# Reading a Charged, Greasy Helical Surface: A Minibinder Case Study

Some binding sites offer an obvious pocket. This one offers a helical surface where greasy and charged residues sit side by side. Target residues L10, A13, I14, W48 and V49 invite a binder to bury oily side chains, while D6, K9, E16, E20, R38 and K51 surround them with charge of both signs. A binder has to cover the first group without leaving the second badly matched.

The target is an aminoglycoside adenylyltransferase domain-containing protein from Streptomyces; enzymes of this family are known for inactivating aminoglycoside antibiotics.

Target sequence: MIAASDTAKLLGAIRESVREHSDGEGHLADNRVLNGCRSVAFCCTQQWVAKRRAGRDVAAVSVEFRPLIEAAMQSFERPRSAAEPLPADAVREFLGWVGDRVEKAIGAAGA

The binder is a 70-residue helical minibinder.

Starting binder sequence: PPPLDEREAERVRTNPELQALLPTPEQYSRVIAEFLLNLSDDALAGPPEAIVERFERFARDDGVDVLRRQ

Structure prediction before any mutation:
Amino acid sequence: MIAASDTAKLLGAIRESVREHSDGEGHLADNRVLNGCRSVAFCCTQQWVAKRRAGRDVAAVSVEFRPLIEAAMQSFERPRSAAEPLPADAVREFLGWVGDRVEKAIGAAGA
Amino acid sequence: PPPLDEREAERVRTNPELQALLPTPEQYSRVIAEFLLNLSDDALAGPPEAIVERFERFARDDGVDVLRRQ
Repeated sequence: MIAASDTAKLLGAIRESVREHSDGEGHLADNRVLNGCRSVAFCCTQQWVAKRRAGRDVAAVSVEFRPLIEAAMQSFERPRSAAEPLPADAVREFLGWVGDRVEKAIGAAGA
Repeated sequence: PPPLDEREAERVRTNPELQALLPTPEQYSRVIAEFLLNLSDDALAGPPEAIVERFERFARDDGVDVLRRQ
């Protein structure tokens, strides 16, 4: 997708997208959590993977956020009109953690 | 699911219409990141050429709005 020389720009763009969508409120919080998981998976592998796979992978390595991510995946399986709100403080905390991970990846790529 | 391979991504980056809409690497990166983060699992699993066509439409329809949020 992006040449290796452009990775820092792509990671910067991902950081900005995560920041823009870090509100924990509303029925689309499940999508924002899973987009966060997809962001973390990209930082680790430089590949774009399915949201469900990204969710499973991040939940497997993060005990703290596992219940939130599992709830997001359960909600995401529903029609968009039936998506459930998630605990807003937990969503904001997770997306903050995602932002920190992306920032670290930017630093590593920029070296 | 297979990642979007670099040849398809490079073809998108070199598209003259997209170059006119997204002339800098930073603008391209912002719009492609937003697109890929929100791309459905079904669409990601589809043929790479279909993903490129979806991105071309997204950039035309939504690219300005994505860039204005900077």

In the starting model, binder helix 3 does much of the work. Its A33 nestles against the target's A13 and I14, R30 forms a salt bridge with E20, and E34 hydrogen-bonds to S17 and H21. Helix 4 adds L44, against W48 and V49, and D41, which pairs with R38.

Every pose and outcome here is a structure prediction model's view of the interface, not a lab result. Each round tests one or more swaps on the parent, the best design so far.

## 1. L39→V

This round swaps L39, in the loop after binder helix 3, for valine. The modelled interface deteriorates sharply, so the parent stays. In the parent, L39's backbone hydrogen-bonds to the target's R38. With valine, the model no longer settles on a believable pose, so there are no new contacts to compare. Both side chains are greasy and valine is only a little smaller, so the contacts don't explain so large a drop.

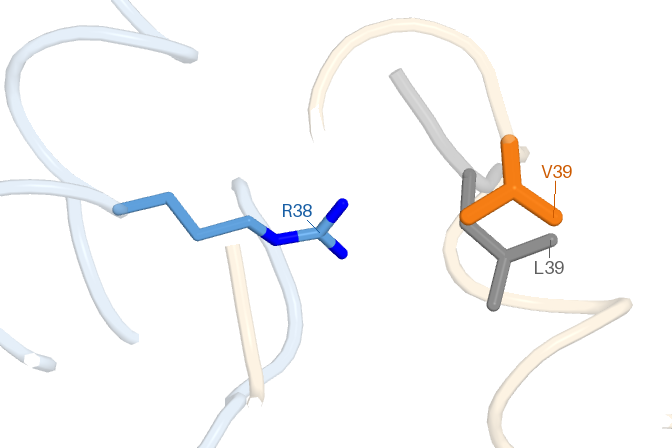
L39→V in the binder, with the old side chain in gray, the new one in orange and target residue R38 in blue, laid onto the earlier design's pose. Only one of the repeated predictions is pictured each time, with dashes for its possible hydrogen bonds; some don't hold up in repeat predictions, and the text doesn't count them.

## 2. S29→T and L39→R

Two swaps arrive together: S29→T on helix 3 and L39→R in the loop. The pair scores far below the parent, which is kept. S29 rests against the target's K9, and L39 bonds to R38 through its backbone; the variant has no trustworthy pose. One plausible reason is that arginine brings a positive charge close to R38, also positive. Threonine's part can't be separated out.

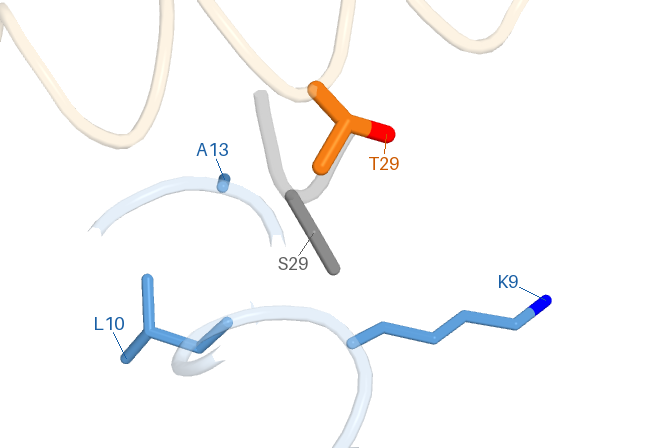
S29→T in the binder, with target residues K9, L10 and A13.

## 3. L4→I and E6→P

Both swaps fall on helix 1, near the binder's start: L4→I and E6→P. Computed binding is essentially unchanged, and the parent carries on. L4 has no lasting contact with the target before or after. E6 only grazes the target's A3, and proline loses even that. Elsewhere, R30 gives up its contact with E16. A near-tie seems reasonable for side chains that do so little at the interface.

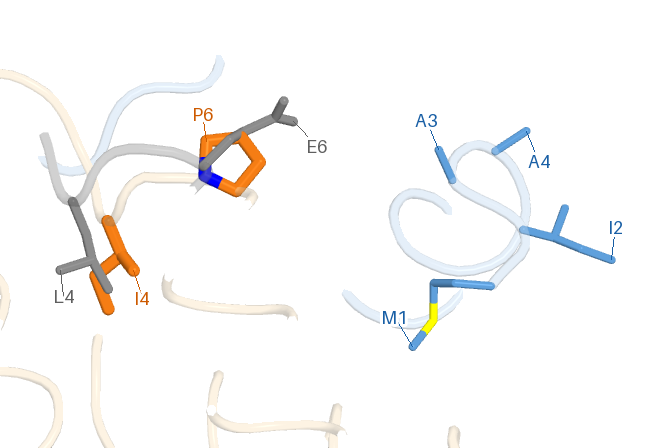
L4→I and E6→P in the binder, with target residues M1, I2, A3 and A4.

## 4. A33→L and E34→L

The next pair sits mid-helix 3, facing the target: A33→L and E34→L. Predicted affinity decreases by a large margin, and the parent holds. A33 is a small residue lying against A13 and I14, while E34 hydrogen-bonds to S17 and H21, despite having the target's negative E20 nearby. The model finds no dependable pose for the double leucine. Likely the added bulk, the lost polar partner or both are to blame; the pair can't say which.

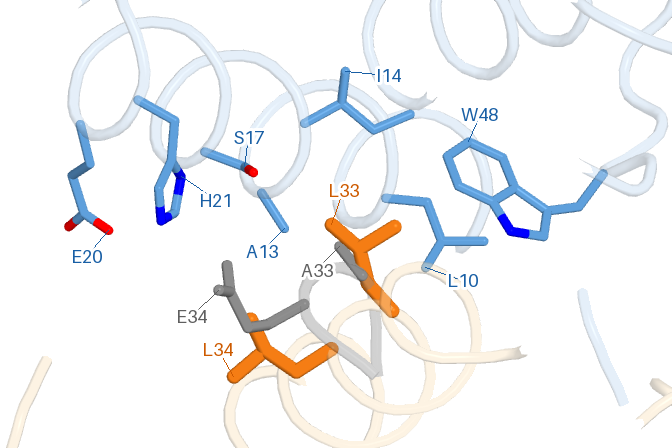
A33→L and E34→L in the binder, with target residues L10, A13, I14, S17, E20, H21 and W48.

## 5. E6→Q and E8→Q

Here two glutamates on helix 1 become their neutral counterparts: E6→Q and E8→Q. The design outperforms the parent in silico and takes its place. Neither glutamine makes a lasting contact of its own. The visible change is next door, where the binder's D5 now touches the target's L10 and hydrogen-bonds to W48. Removing two negative charges may let this end of the helix settle differently, but that is an inference, and the pair doesn't reveal which swap matters.

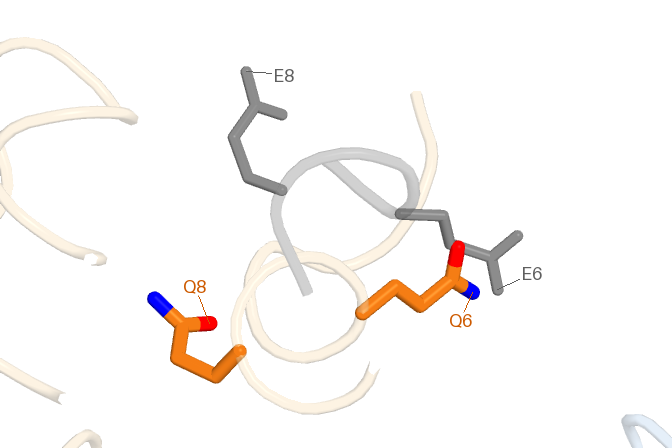
E6→Q and E8→Q in the binder, where no target residue is close enough to be drawn.

## 6. L36→I and L44→F

Two greasy residues change for other greasy ones: L36→I on helix 3 and L44→F on helix 4. The modelled interface gets much worse, and the parent remains. Both leucines lie against the target's W48; L44 also reaches V49, and L36's backbone bonds to R38. The variant yields no reliable pose. Since greasiness is kept, shape and size are the likelier trouble, though the two swaps can't be told apart.

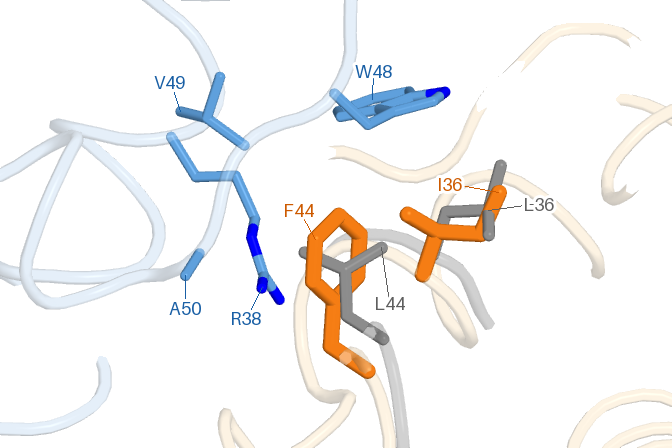
L36→I and L44→F in the binder, with target residues R38, W48, V49 and A50.

## 7. R30→Y

On helix 3, R30 becomes tyrosine. Computed binding goes down, and the parent is retained. R30 lies along A13 and E16 and forms a salt bridge with E20. Tyrosine keeps the first two contacts and adds S17, but it has no charge with which to answer E20. Other binder contacts fade too: D5 with L10, E26 with K9, and R69's salt bridge with E20. The loss of charge pairing is a reasonable explanation.

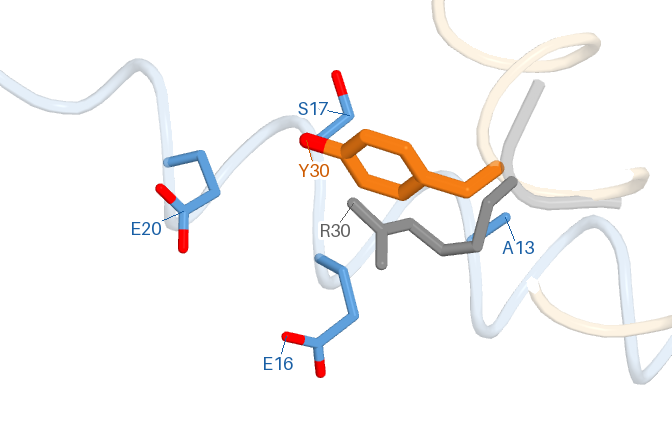
R30→Y in the binder, with target residues A13, E16, S17 and E20.

## 8. P25→G and Y28→F

This round changes the early part of helix 3: P25→G and Y28→F. The result scores below the parent, which stays in place. P25 rests against the target's K9; glycine, with no side chain, hardly meets it. Y28 has no steady contact in this parent, and neither does F28. D5 loses both L10 and W48, and R30 loses E16. The thinner contact at K9 may contribute, but the swaps came as a pair.

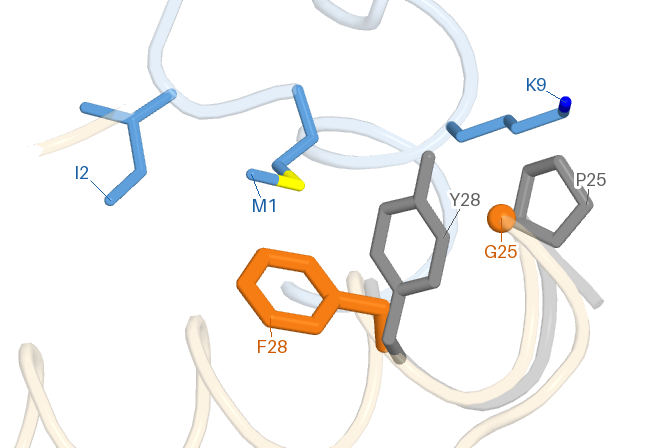
P25→G and Y28→F in the binder, with target residues M1, I2 and K9.

## 9. L39→V

The loop swap L39→V returns, now on the parent with Q6 and Q8. Again the predicted interface is far weaker, and the parent is unchanged. This time there is a pose to read, and V39 keeps the backbone hydrogen bond to R38. The losses lie elsewhere: D5 lets go of L10 and W48, and A33 lets go of I14. Those gaps fit the lower rank, but nothing at position 39 itself shows why they open.

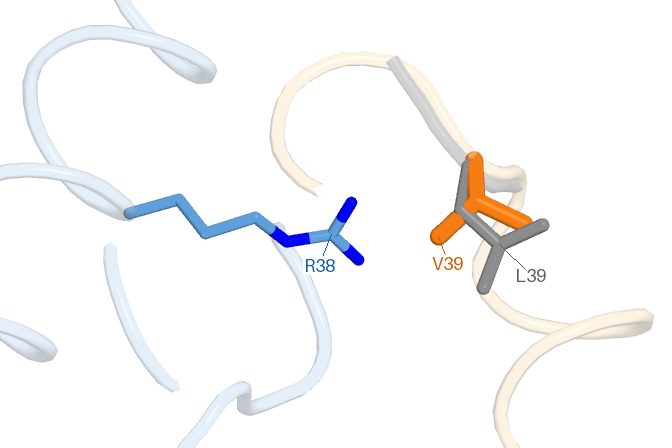
L39→V in the binder, with target residue R38.

## 10. D5→H

On helix 1, D5 becomes histidine. Predicted affinity increases, and this design is the new parent. D5 touched L10 and hydrogen-bonded to W48. H5 gives up W48 but keeps L10, adds D6 and F42, and hydrogen-bonds to T7. Elsewhere, the binder's E26 gains a salt bridge with K9. A likely reason is that the swap takes a negative charge away from the target's negative D6 and puts an aromatic ring near greasy L10 and F42.

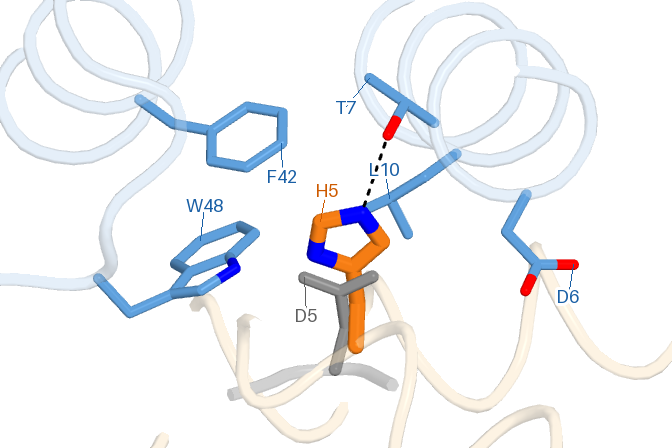
D5→H in the binder, with target residues D6, T7, L10, F42 and W48.

## 11. R30→Y and L39→V

Two earlier swaps now come together on the H5 parent: R30→Y and L39→V. The combination ranks above the parent and replaces it. Y30 gives up the salt bridge with E20, keeps A13 and E16, and gains S17. V39 still holds R38 through its backbone. H5 adds a contact with T7, while L4 loses W48 and D41 loses a bond to the backbone of R52. Each swap did poorly alone on an earlier parent, so the background seems to matter; the contacts don't say how, or which swap helps.

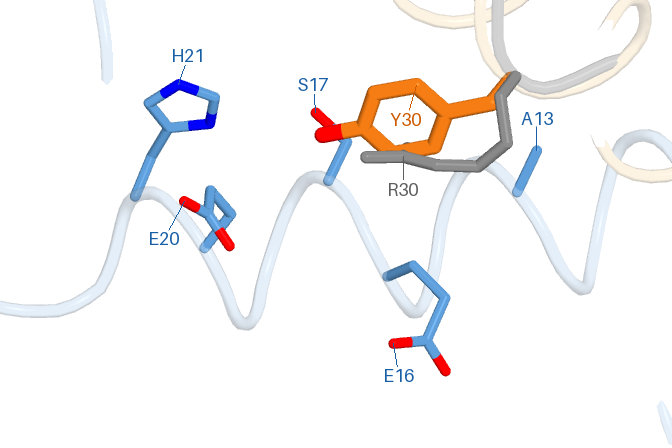
R30→Y in the binder, with target residues A13, E16, S17, E20 and H21.

## 12. Y30→L and E34→K

Both swaps sit on helix 3: Y30→L and E34→K. In silico the pair underperforms badly, and the parent survives. Y30 touched A13, E16 and S17; L30 keeps only A13. E34's hydrogen bond to S17 gives way to K34's contact with S17 and a salt bridge with E20. The whole pose also shifts, and H5 trades D6 and T7 for W48, V49 and A50. One well-matched charge evidently doesn't make up for the rest, though the pair hides each swap's share.

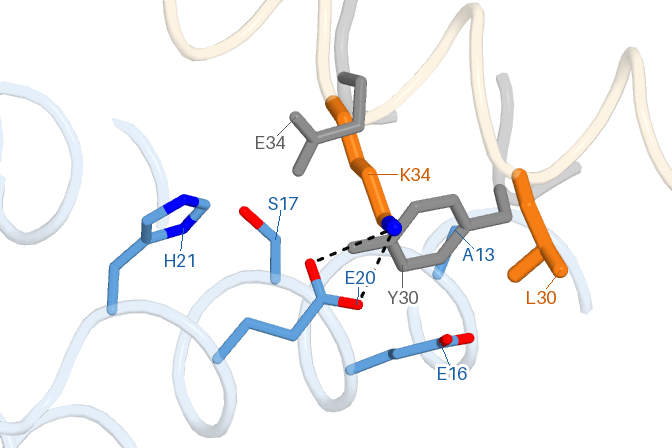
Y30→L and E34→K in the binder, with target residues A13, E16, S17, E20 and H21.

## 13. H5→D and Q6→E

Helix 1 gets two acids: H5→D and Q6→E. The computed interface suffers a large setback, and the parent stands. H5 touches D6, T7, L10 and F42 and hydrogen-bonds to T7, while Q6 only brushes D6. The variant has no credible pose. Two negative charges placed near the target's negative D6 offer a sensible explanation, with the blame shared between them.

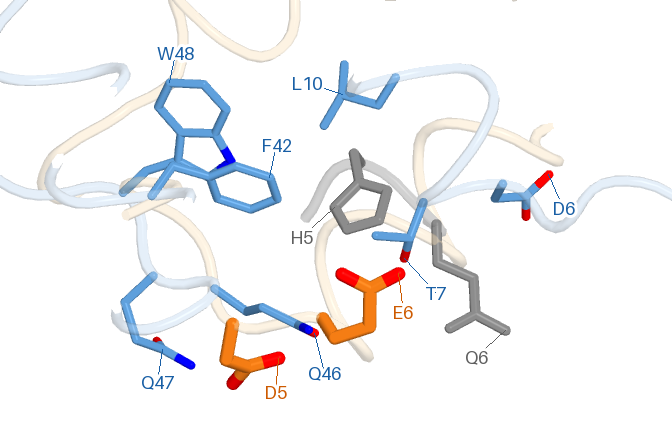
H5→D and Q6→E in the binder, laid onto the earlier design's pose, with target residues D6, T7, L10, F42, Q46, Q47 and W48.

## 14. N38→W

At the end of helix 3, N38 becomes tryptophan. Computed binding falls steeply, leaving the parent as it was. N38 hydrogen-bonds to the target's N31 and N35. W38 lies against H21, N31, R32 and N35 and bonds to S17, so it touches more of the target. Yet V39 loses its backbone bond to R38, L37 loses S39 and L44 loses V49. The bulky ring probably displaces its neighbours.

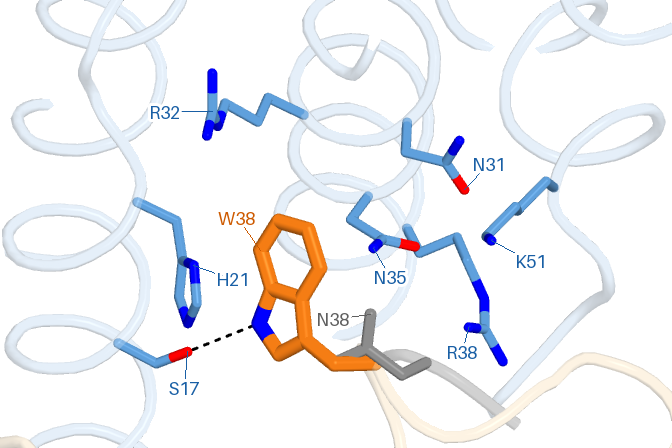
N38→W in the binder, with target residues S17, H21, N31, R32, N35, R38 and K51.

## 15. L44→E

On helix 4, L44 becomes glutamate. The modelled interface collapses to a far lower rank, and the parent is kept. L44 lies against W48 and V49, both greasy. With glutamate there, no convincing pose emerges. The simplest inference is that a charged side chain is a poor match for that oily patch.

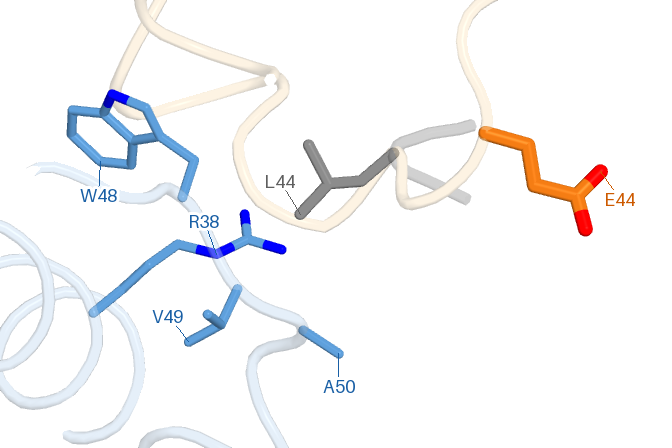
L44→E in the binder, laid onto the earlier design's pose, with target residues R38, W48, V49 and A50.

## 16. A9→I

Back on helix 1, A9 becomes isoleucine. The variant scores below the parent, which is not replaced. A9 only skims the target's D6, whereas I9 rests firmly against it. In exchange, H5 loses D6 and T7, including its hydrogen bond. The extra bulk, greasy and set against a charged residue, perhaps crowds out the better-suited histidine.

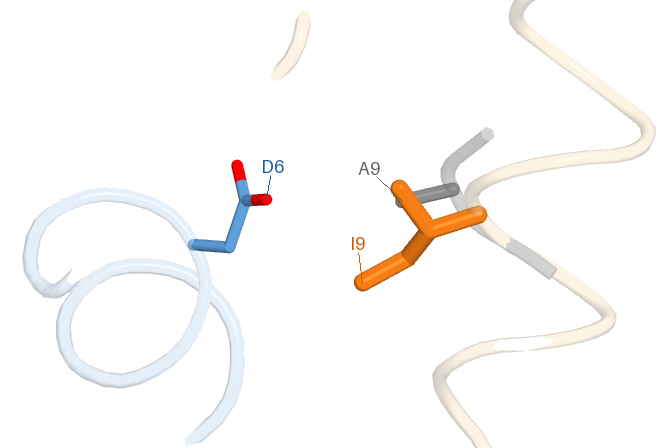
A9→I in the binder, with target residue D6.

## The design that comes through

The best design is the one from round 11, carrying H5, Q6, Q8, Y30 and V39. It is predicted to be far better than the start.

Final binder sequence: PPPLHQRQAERVRTNPELQALLPTPEQYSYVIAEFLLNVSDDALAGPPEAIVERFERFARDDGVDVLRRQ

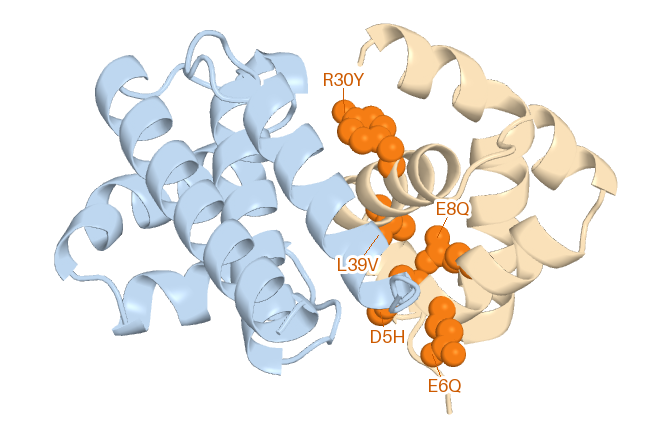
The whole final complex, with the target in pale blue, the binder in pale orange and the side chains that differ from the start as orange spheres.

## What this target wants from a binder

The predictions favor a greasy anchor at the target's W48 and V49. Binder L44 fills that role: glutamate fails there alone, and phenylalanine fails alongside L36→I. Leucine at 36 is therefore the safer choice too, though it was never tested by itself.

Near the target's D6, they favor an uncharged or aromatic helix 1. Histidine at 5 beats aspartate, and glutamines at 6 and 8 beat glutamates as a pair. Position 9 is better kept small, so that H5 keeps its contacts.

On helix 3, a small residue at 33 fits against A13 and I14, and a hydrogen-bonding residue at 34 suits S17; both lessons rest on paired swaps. N38 should stay compact and polar to meet N31 and N35. P25 seems worth keeping beside K9, with the same caution about pairs.

Positions 30 and 39 resist a simple rule. Tyrosine and valine each lose alone on earlier parents, yet win together once H5 is present. What persists at 39 is the backbone bond to R38. D41, which pairs with R38 and reaches K51, was never varied, so its value is inferred from contacts alone.

What to avoid is acid near D6, charge against W48 and V49, and bulk where a small residue already fits. A new contact is no guarantee either: W38, K34 and I9 all gain some while the predicted interface as a whole gets worse.